Designing a minibinder against bacterial dihydrofolate reductase

Bacterial dihydrofolate reductase poses a mixed chemical problem: greasy patches lie among charged side chains and exposed backbone, and any polar group that a binder covers must trade its water for a new partner. The structures and binding changes described here were all computed, not measured.

The target sequence: MISIVVATSLNWVIGHQGKTPWRLPSDIKRFKELTTGGTVIMGRKTYESLPPRFRPLPDRLNIVLTRSTLWQPDNDEVVACASWDEAKHLVDGDEKVFVMGGVEIYALALADPEVKKIHLTVVMVECQGDTFLLPIDRRLWSLEYSEPPQKSAGDEYLSRYEVRYR

The starting 88-residue binder: MSILERLREKMEEAKKEKDKEGRNEIMKEIIKILEGAEEISSEMQKLVVDFYQELYDDDDDDDDDDYDNFHFNFNSDDFYEIFDDDFQ

Here is the predicted structure of the unmutated complex.
């Protein structure tokens, strides 16, 4: 099953000038716990933005979408795919597959009706940003699980974790 | 004017806008149109996919046209703190 993992502001911002416009260590911890032992799908420039010590992300298969025939990952454990469809075929039948961005990969996943689950962290702020998630239609994406808004130690803002399916 | 026509018009405005701040303001308008829709149809989703692909293709500050020309990072200090436990 392919799921999306994303944190977004109340006004659908996911990034500003190459960074999240918030600090949410609790969301990073949840991302790690959710995706450990599974597979993560991301775009090549998102992969290259990972700190070198954690490129690839440990304890999970890293699939990187790239249009470049010349690009080679710096680690043999990373799988490069030329398209979304190639990545889908590679993970067919796998139980724990997560799309972790960036914006173009999120758009591809949201447009694919076979992507049926989203792990959504709603950061309870409206913020300035230059990168936006396609707004989630809550009438199409039914609520499976929700936590009350929380602000854990180190978090900059209140956030609400939701799991939705369609 | 239909939602699809409004989206196409704004997306064309955004692709023509060379000033990054001006383009971001148009992006906010696109998001408002999508947020206000009764549903986000398959046609609207395809428009968004095509739009992000075309927007990246017109961005020539990077000599490498690839997925996620605008990349998105976790906060580095928090990332190290959370993921460092995997290497101990």
């Amino acid at each position: 099953m392919i799921s999306i993992v994303v944190a977004t502001s109340l006004n659908w911002v996911i990034g500003h000038q190459g960074k999240t416009p918030w600090r949410l260590p609790s969301d990073i911890k949840r991302f790690k716990e959710l995706t450990t032992g599974g597979t993560v799908i991301m775009g090549r420039k998102t992969y290259e933005s990972l700190p070198p010590r954690f490129r690839p992300l440990p304890d999970r298969l890293n699939i990187v979408l790239t249009r470049s025939t010349l690009w080679q990952p710096d680690n043999d454990e990373v799988v490069a795919c030329a398209s979304w469809d190639e990545a889908k075929h590679l993970v067919d039948g796998d139980e724990k597959v997560f799309v972790m961005g960036g914006v173009e990969i999120y758009a591809l996943a949201l447009a694919d009706p076979e992507v049926k689950k989203i792990h959504l962290t709603v950061v309870m702020v409206e913020c300035q940003g230059d990168t936006f998630l396609l707004p989630i239609d809550r009438r199409l994406w039914s609520l499976e699980y929700s936590e009350p808004p929380q602000k854990s130690a180190g978090d900059e803002y209140l956030s609400r974790y939701e799991v939705r399916y369609r | 004017m239909s939602i699809l026509e409004r989206l196409r018009e704004k997306m064309e405005e955004a692709k023509k806008e060379k000033d990054k701040e001006g383009r971001n303001e148009i992006m906010k308008e696109i998001i408002k149109i999508l947020e206000g829709a009764e549903e986000i149809s398959s046609e609207m989703q395809k428009l968004v996919v095509d739009f992000y692909q075309e927007l990246y293709d017109d961005d020539d500050d990077d000599d490498d046209d690839d997925y996620d020309n605008f990349h998105f990072n976790f906060n580095s200090d928090d990332f190290y703190e959370i993921f460092d436990d995997d290497f101990q």

The first mutant put aspartate in place of the binder's Lys46, which had no stable contact, and serine in place of Asn75, which rested on target Arg23. Predicted binding improved, making this the current lead. Both new residues only grazed the target, leaving the gain largely unexplained, although binder Asn24 acquired a hydrogen bond to the backbone of target Gly129.

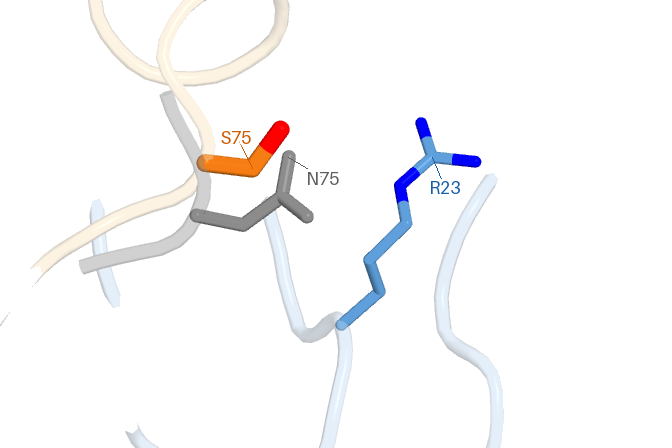
Serine (orange) in place of Asn75 (gray), with target Arg23 (blue). Throughout, dashed lines are the polar contacts of just the one model drawn; some don't hold up in repeat predictions, and the text doesn't count them.

Next came proline in place of Asp68, which had hydrogen-bonded to target Thr46 and the backbone of Gly102 through Glu104. This was a better predicted binder and was kept. Pro68 lay against target Thr131, and binder Asp57 gained a salt bridge with target Arg67. Proline restricts the backbone, so a rearranged loop may have outweighed the lost bonds.

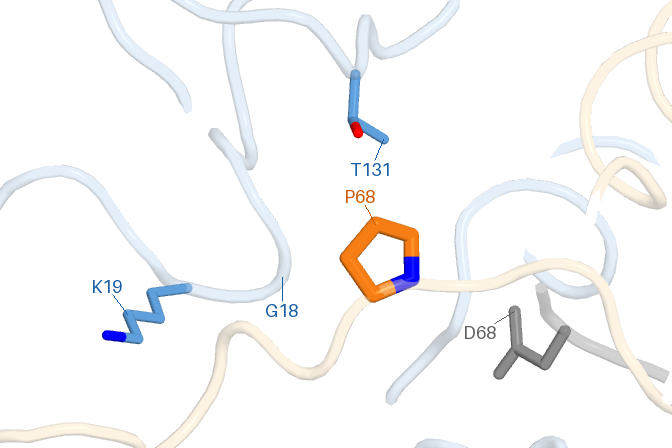
Proline in place of Asp68, with the old binder superposed on the new pose, near target Gly18, Lys19 and Thr131.

The third mutant had asparagine in place of the unengaged Asp64, glycines in place of Phe70 and Asn73, and alanine in place of Ile82. Phe70 had touched target Thr20 and Met100; Asn73, target Lys19; and Ile82, target Ile28, Lys29 and Lys32. Predicted binding was reduced, and the changes were dropped. The glycines made little or no contact, while Ala82 kept most of isoleucine's. Lost packing at position 70 was a plausible cause, though not an isolated one.

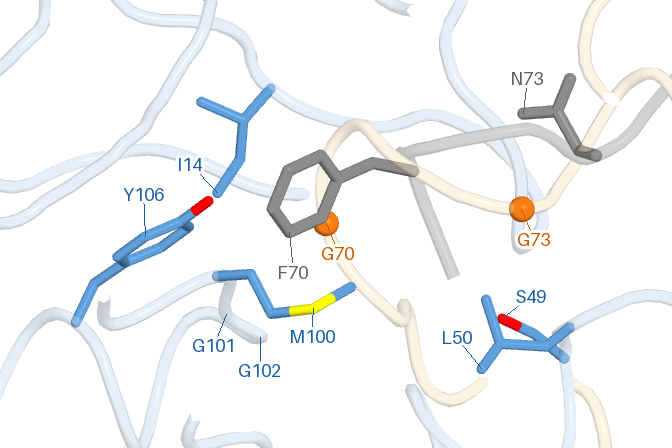
Glycines in place of Phe70 and Asn73, with target residues including Ile14, Leu50 and Met100.

Alanine in place of Ile82 returned, alongside lysine in place of Gln53, which lay against target Glu104, and glutamate in place of Asp58, which had no lasting partner. With predicted binding improved, all three joined the current lead. Glu58 filled the site Asp68 had vacated, hydrogen-bonding to target Thr46 and the backbone of Lys45, Thr46 and Gly102. Its extra methylene probably helped the carboxylate reach these donors.

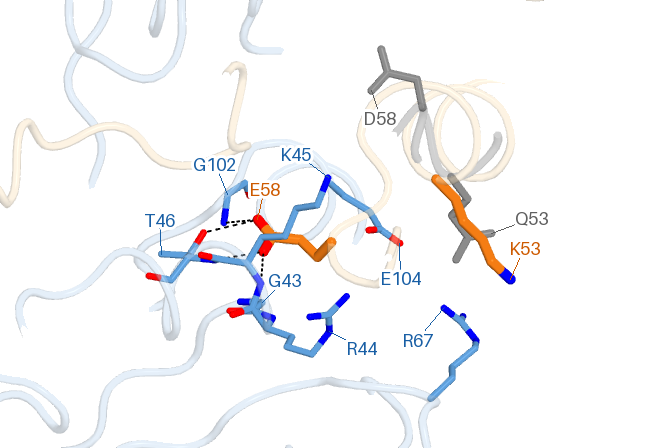
Glutamate in place of Asp58 and lysine in place of Gln53, old binder superposed, with target Gly43 through Thr46, Arg67, Gly102 and Glu104.

The fifth mutant put threonine and glutamine in place of the unengaged Ser41 and Ser42, alanine in place of Val48, which touched target Leu134, and isoleucine in place of Phe70, by then against target Gly18 and Ser49. It became the current lead as a better predicted binder. Gln42 hydrogen-bonded to the backbone of target Ala111, Ala48 retained its contact, and Ile70 met target Thr46 and Ser49. Binder Val49 settled onto target Ala107 and Leu108, suggesting a better-seated helix, but no single change could take the credit.

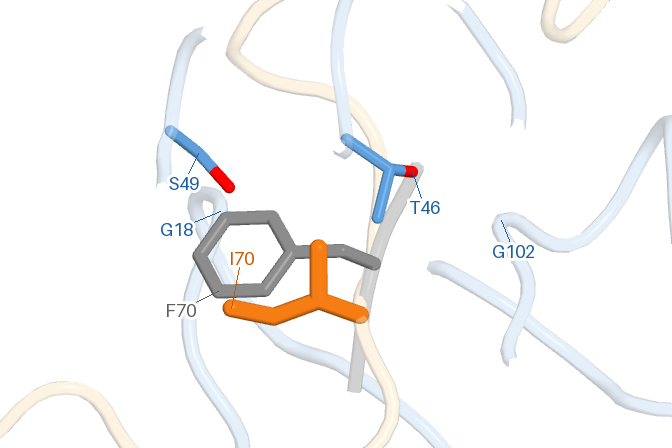
Isoleucine in place of Phe70, with target Gly18, Thr46, Ser49 and Gly102.

Then came alanine in place of Glu9, asparagine in place of Asp60 and glutamate in place of Asp77. Only Asp60 had a partner, target Lys45, held through its own backbone. Predicted binding was essentially unchanged, so the current lead stood. Asn60 kept that bond, which needs no particular side chain, and a new salt bridge from Glu77 to target Arg23 brought no net gain.

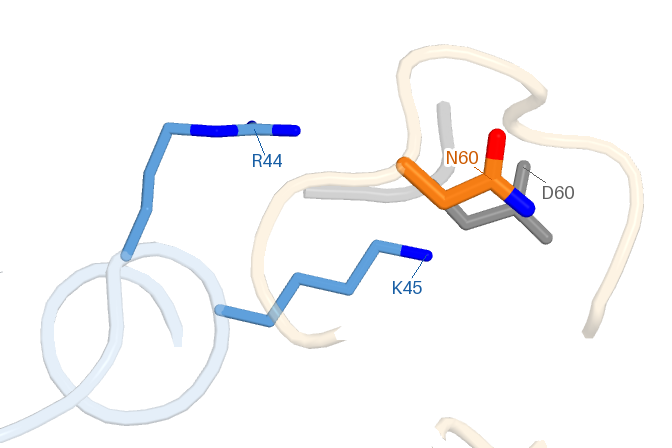
Asparagine in place of Asp60, with target Arg44 and Lys45.

The seventh mutant carried asparagine in place of Glu35, lysine in place of Tyr56 and threonine in place of Ile70. Glu35 had hydrogen-bonded to target Trp12 and leaned on Pro135; Tyr56 had covered target Val103 and bonded to the backbone of Asp130; Ile70 had touched target Thr46 and Ser49. Predicted binding was greatly reduced, and nothing was kept. In a shifted pose, Asn35 retained only the hydrogen bond, Lys56 disengaged, and Thr70 moved to target Val103 and Thr131. Disrupted packing at several points probably unseated the binder.

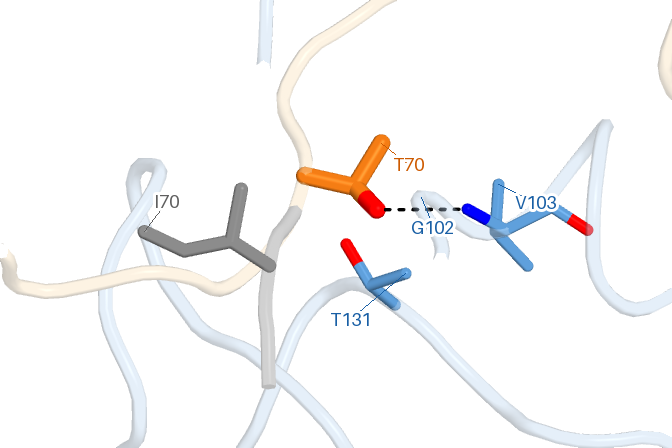
Threonine in place of Ile70, old binder superposed, with target Gly102, Val103 and Thr131.

Glycine was then tried alone in place of Asn73, whose backbone bonded to target Thr20. Predicted binding stayed about level, and asparagine remained. Gly73 merely brushed that threonine, suggesting that the side chain was dispensable in this pose.

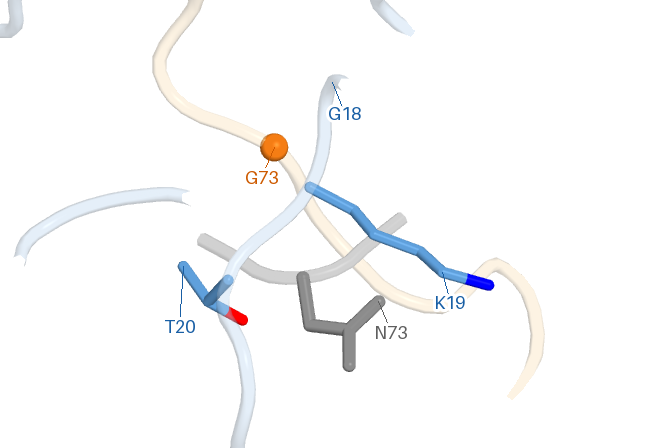
Glycine in place of Asn73, old binder superposed, with target Gly18, Lys19 and Thr20.

The ninth mutant put leucines in place of Ala37 and Tyr67, histidine in place of Asp59 and tyrosine in place of Phe74. Asp59 had formed salt bridges with target Arg44 and Arg67 and a hydrogen bond with Thr66. Ala37's backbone had held target Arg139, Tyr67 had touched target Gly18, and Phe74 had covered target Ser49 through Pro51. A far poorer predicted binder resulted and was discarded. Leu37 kept its bond and Tyr74 moved to target Ile28, but His59 and Leu67 only skimmed the surface, and binder Glu58 lost contacts. Removing the charge between two arginines was the likeliest cost.

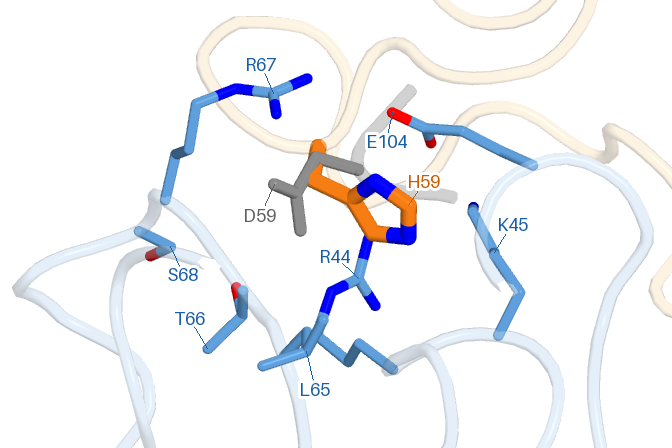
Histidine in place of Asp59, with target residues including Arg44, Thr66 and Arg67.

Isoleucine in place of Glu39, which hardly reached target Asp137 and Arg139, was paired with alanine in place of Glu58, which held the hydrogen-bond network around target Thr46. Predicted binding was sharply reduced, and the pair was dropped. Ile39 stayed peripheral, whereas Ala58 lost the whole network, pointing to the missing Glu58 as the probable cause.

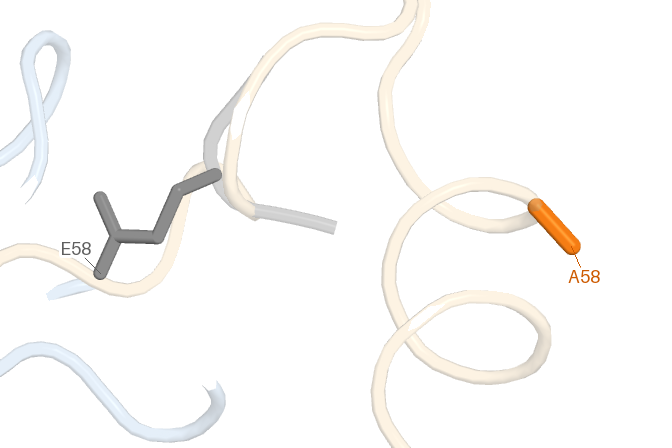
Alanine in place of Glu58, old binder superposed, with no target residue near enough to draw.

The eleventh mutant had lysine in place of Glu38, whose backbone bonded to target Arg139, and glutamate in place of Asp57, which paired with target Arg67 near Glu104. It was a poorer predicted binder and was set aside. Lys38 kept the backbone bond, but Glu57 lost the salt bridge and neighboring Glu58 lost part of its grip. The longer side chain may have displaced the loop despite conserving the charge.

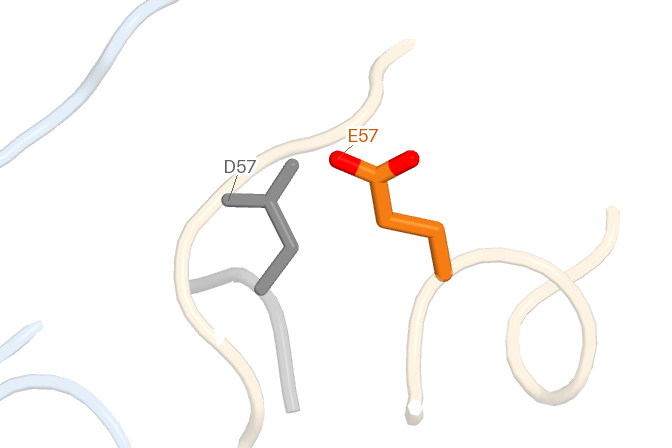
Glutamate in place of Asp57, old binder superposed, with no target residue within drawing range.

Asparagine in place of Asp60 was next combined with glycine in place of Asn73; the old residues had bonded through their backbones to target Lys45 and Thr20, respectively. Predicted binding scarcely moved, and neither change was adopted. Asn60 held its bond while Gly73 made glancing contact, again suggesting that neither side chain mattered much here.

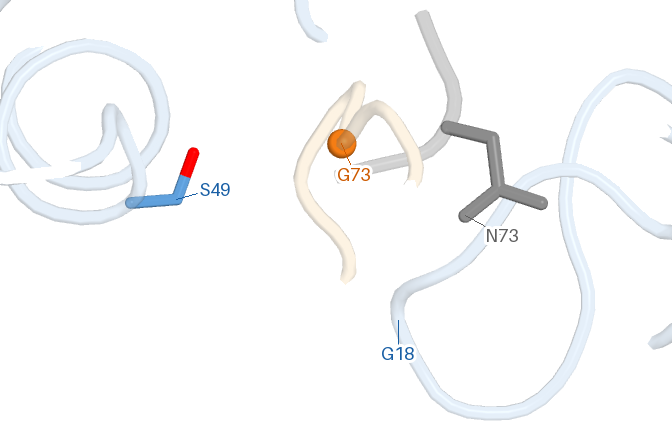
Glycine in place of Asn73, old binder superposed, with target Gly18 and Ser49.

The thirteenth mutant put leucine in place of Gln45, glutamate in place of the unengaged Asp77, and isoleucine in place of Phe79. Gln45 had touched target Ala111 and bonded to the backbone of Leu110; Phe79 had lain on target Pro51 and Phe54. Predicted binding improved, giving a new current lead. Leu45 and Ile79 kept the same packing partners, Glu77 rested on target Arg23, and binder Asn73 reached the backbone of target Ala7. The aliphatic residues may have suited their nonpolar patches better, since Glu77 had earlier come without a gain.

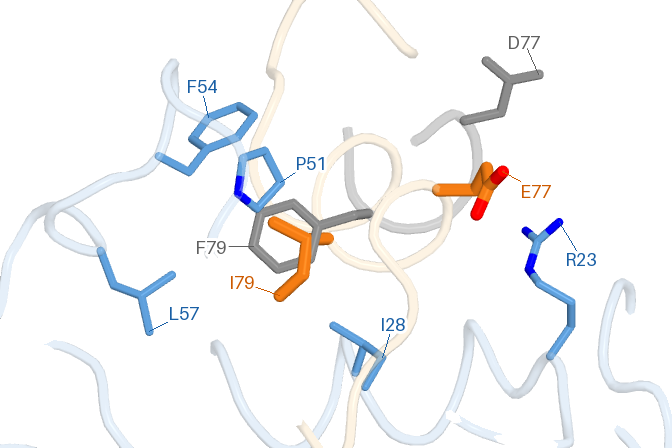
Isoleucine in place of Phe79 and glutamate in place of Asp77, with target Arg23, Ile28, Pro51, Phe54 and Leu57.

Proline in place of Lys20, valine in place of Asn69 and glycine in place of His71 followed. Lys20 had no stable contact, Asn69 grazed target Lys45, and His71 sat against target Gly15 and Thr131. Predicted binding was much the same, and the current lead stayed. Pro20 remained unengaged and the other two touched only lightly, so the histidine's packing apparently contributed little.

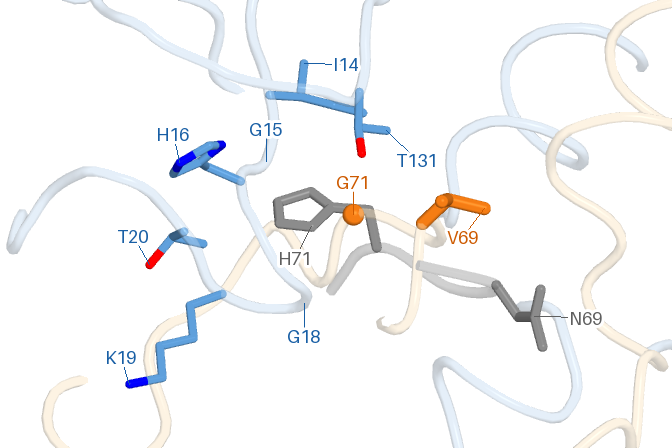
Glycine in place of His71 and valine in place of Asn69, with target residues including Gly15 and Thr131.

Another mutant carried phenylalanine in place of Glu35, the partner of target Trp12 and Pro135, and glutamate in place of Leu45, which lay on target Ala111. This much poorer predicted binder was rejected. Both new residues still packed, but Phe35 could not hydrogen-bond to the tryptophan, and Glu45 set a charge against a nonpolar residue. Either could have caused the loss.

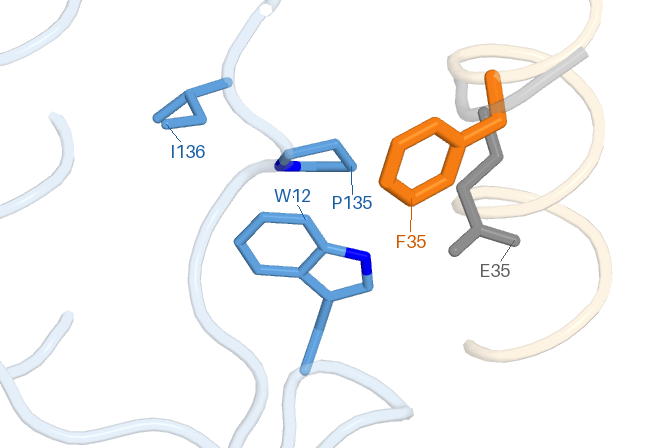
Phenylalanine in place of Glu35, with target Trp12, Pro135 and Ile136.

The best design overall was the thirteenth mutant, a far better predicted binder than the start. It had accumulated Thr41, Gln42, Leu45, Asp46, Ala48, Lys53, Glu58, Pro68, Ile70, Ser75, Glu77, Ile79 and Ala82.

Its sequence: MSILERLREKMEEAKKEKDKEGRNEIMKEIIKILEGAEEITQEMLDLAVDFYKELYDEDDDDDDDDYPNIHFNFSSEDIYEAFDDDFQ

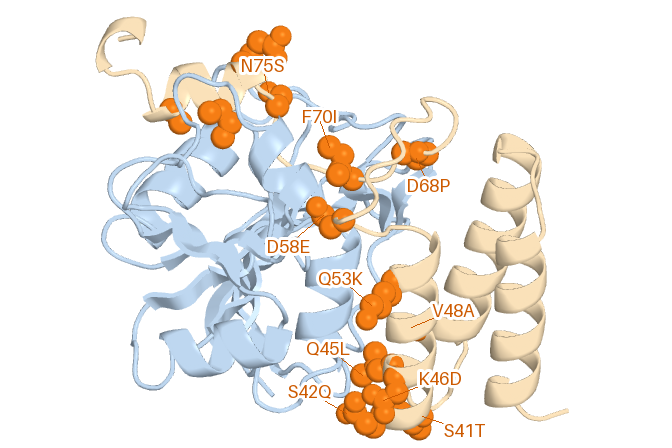
The final complex, with the target pale blue, the binder pale orange and side chains that differ from the start as orange spheres.

The predictions favored precisely placed acids in the binder's long loop: glutamate at 58 for the donors around target Thr46 and Gly102, aspartate at 59 for target Arg44 and Thr66, and the short aspartate at 57, with proline farther along at 68. They also favored binder Glu35 against target Trp12, tyrosine at 56 over target Val103, and aliphatic side chains at binder positions 45, 70 and 79. Of these preferences, only the proline was tested alone. The binder's Ile31, Tyr52, Tyr80 and Phe83 supplied hydrophobic packing but were never varied, while its positions 60, 71 and 73 tolerated change where tried. The changes to avoid, judging from the poorer predicted binders, were removing or resizing the acids at 57 to 59, replacing Glu35 or Tyr56, making position 70 tiny or polar, and placing a negative charge at 45.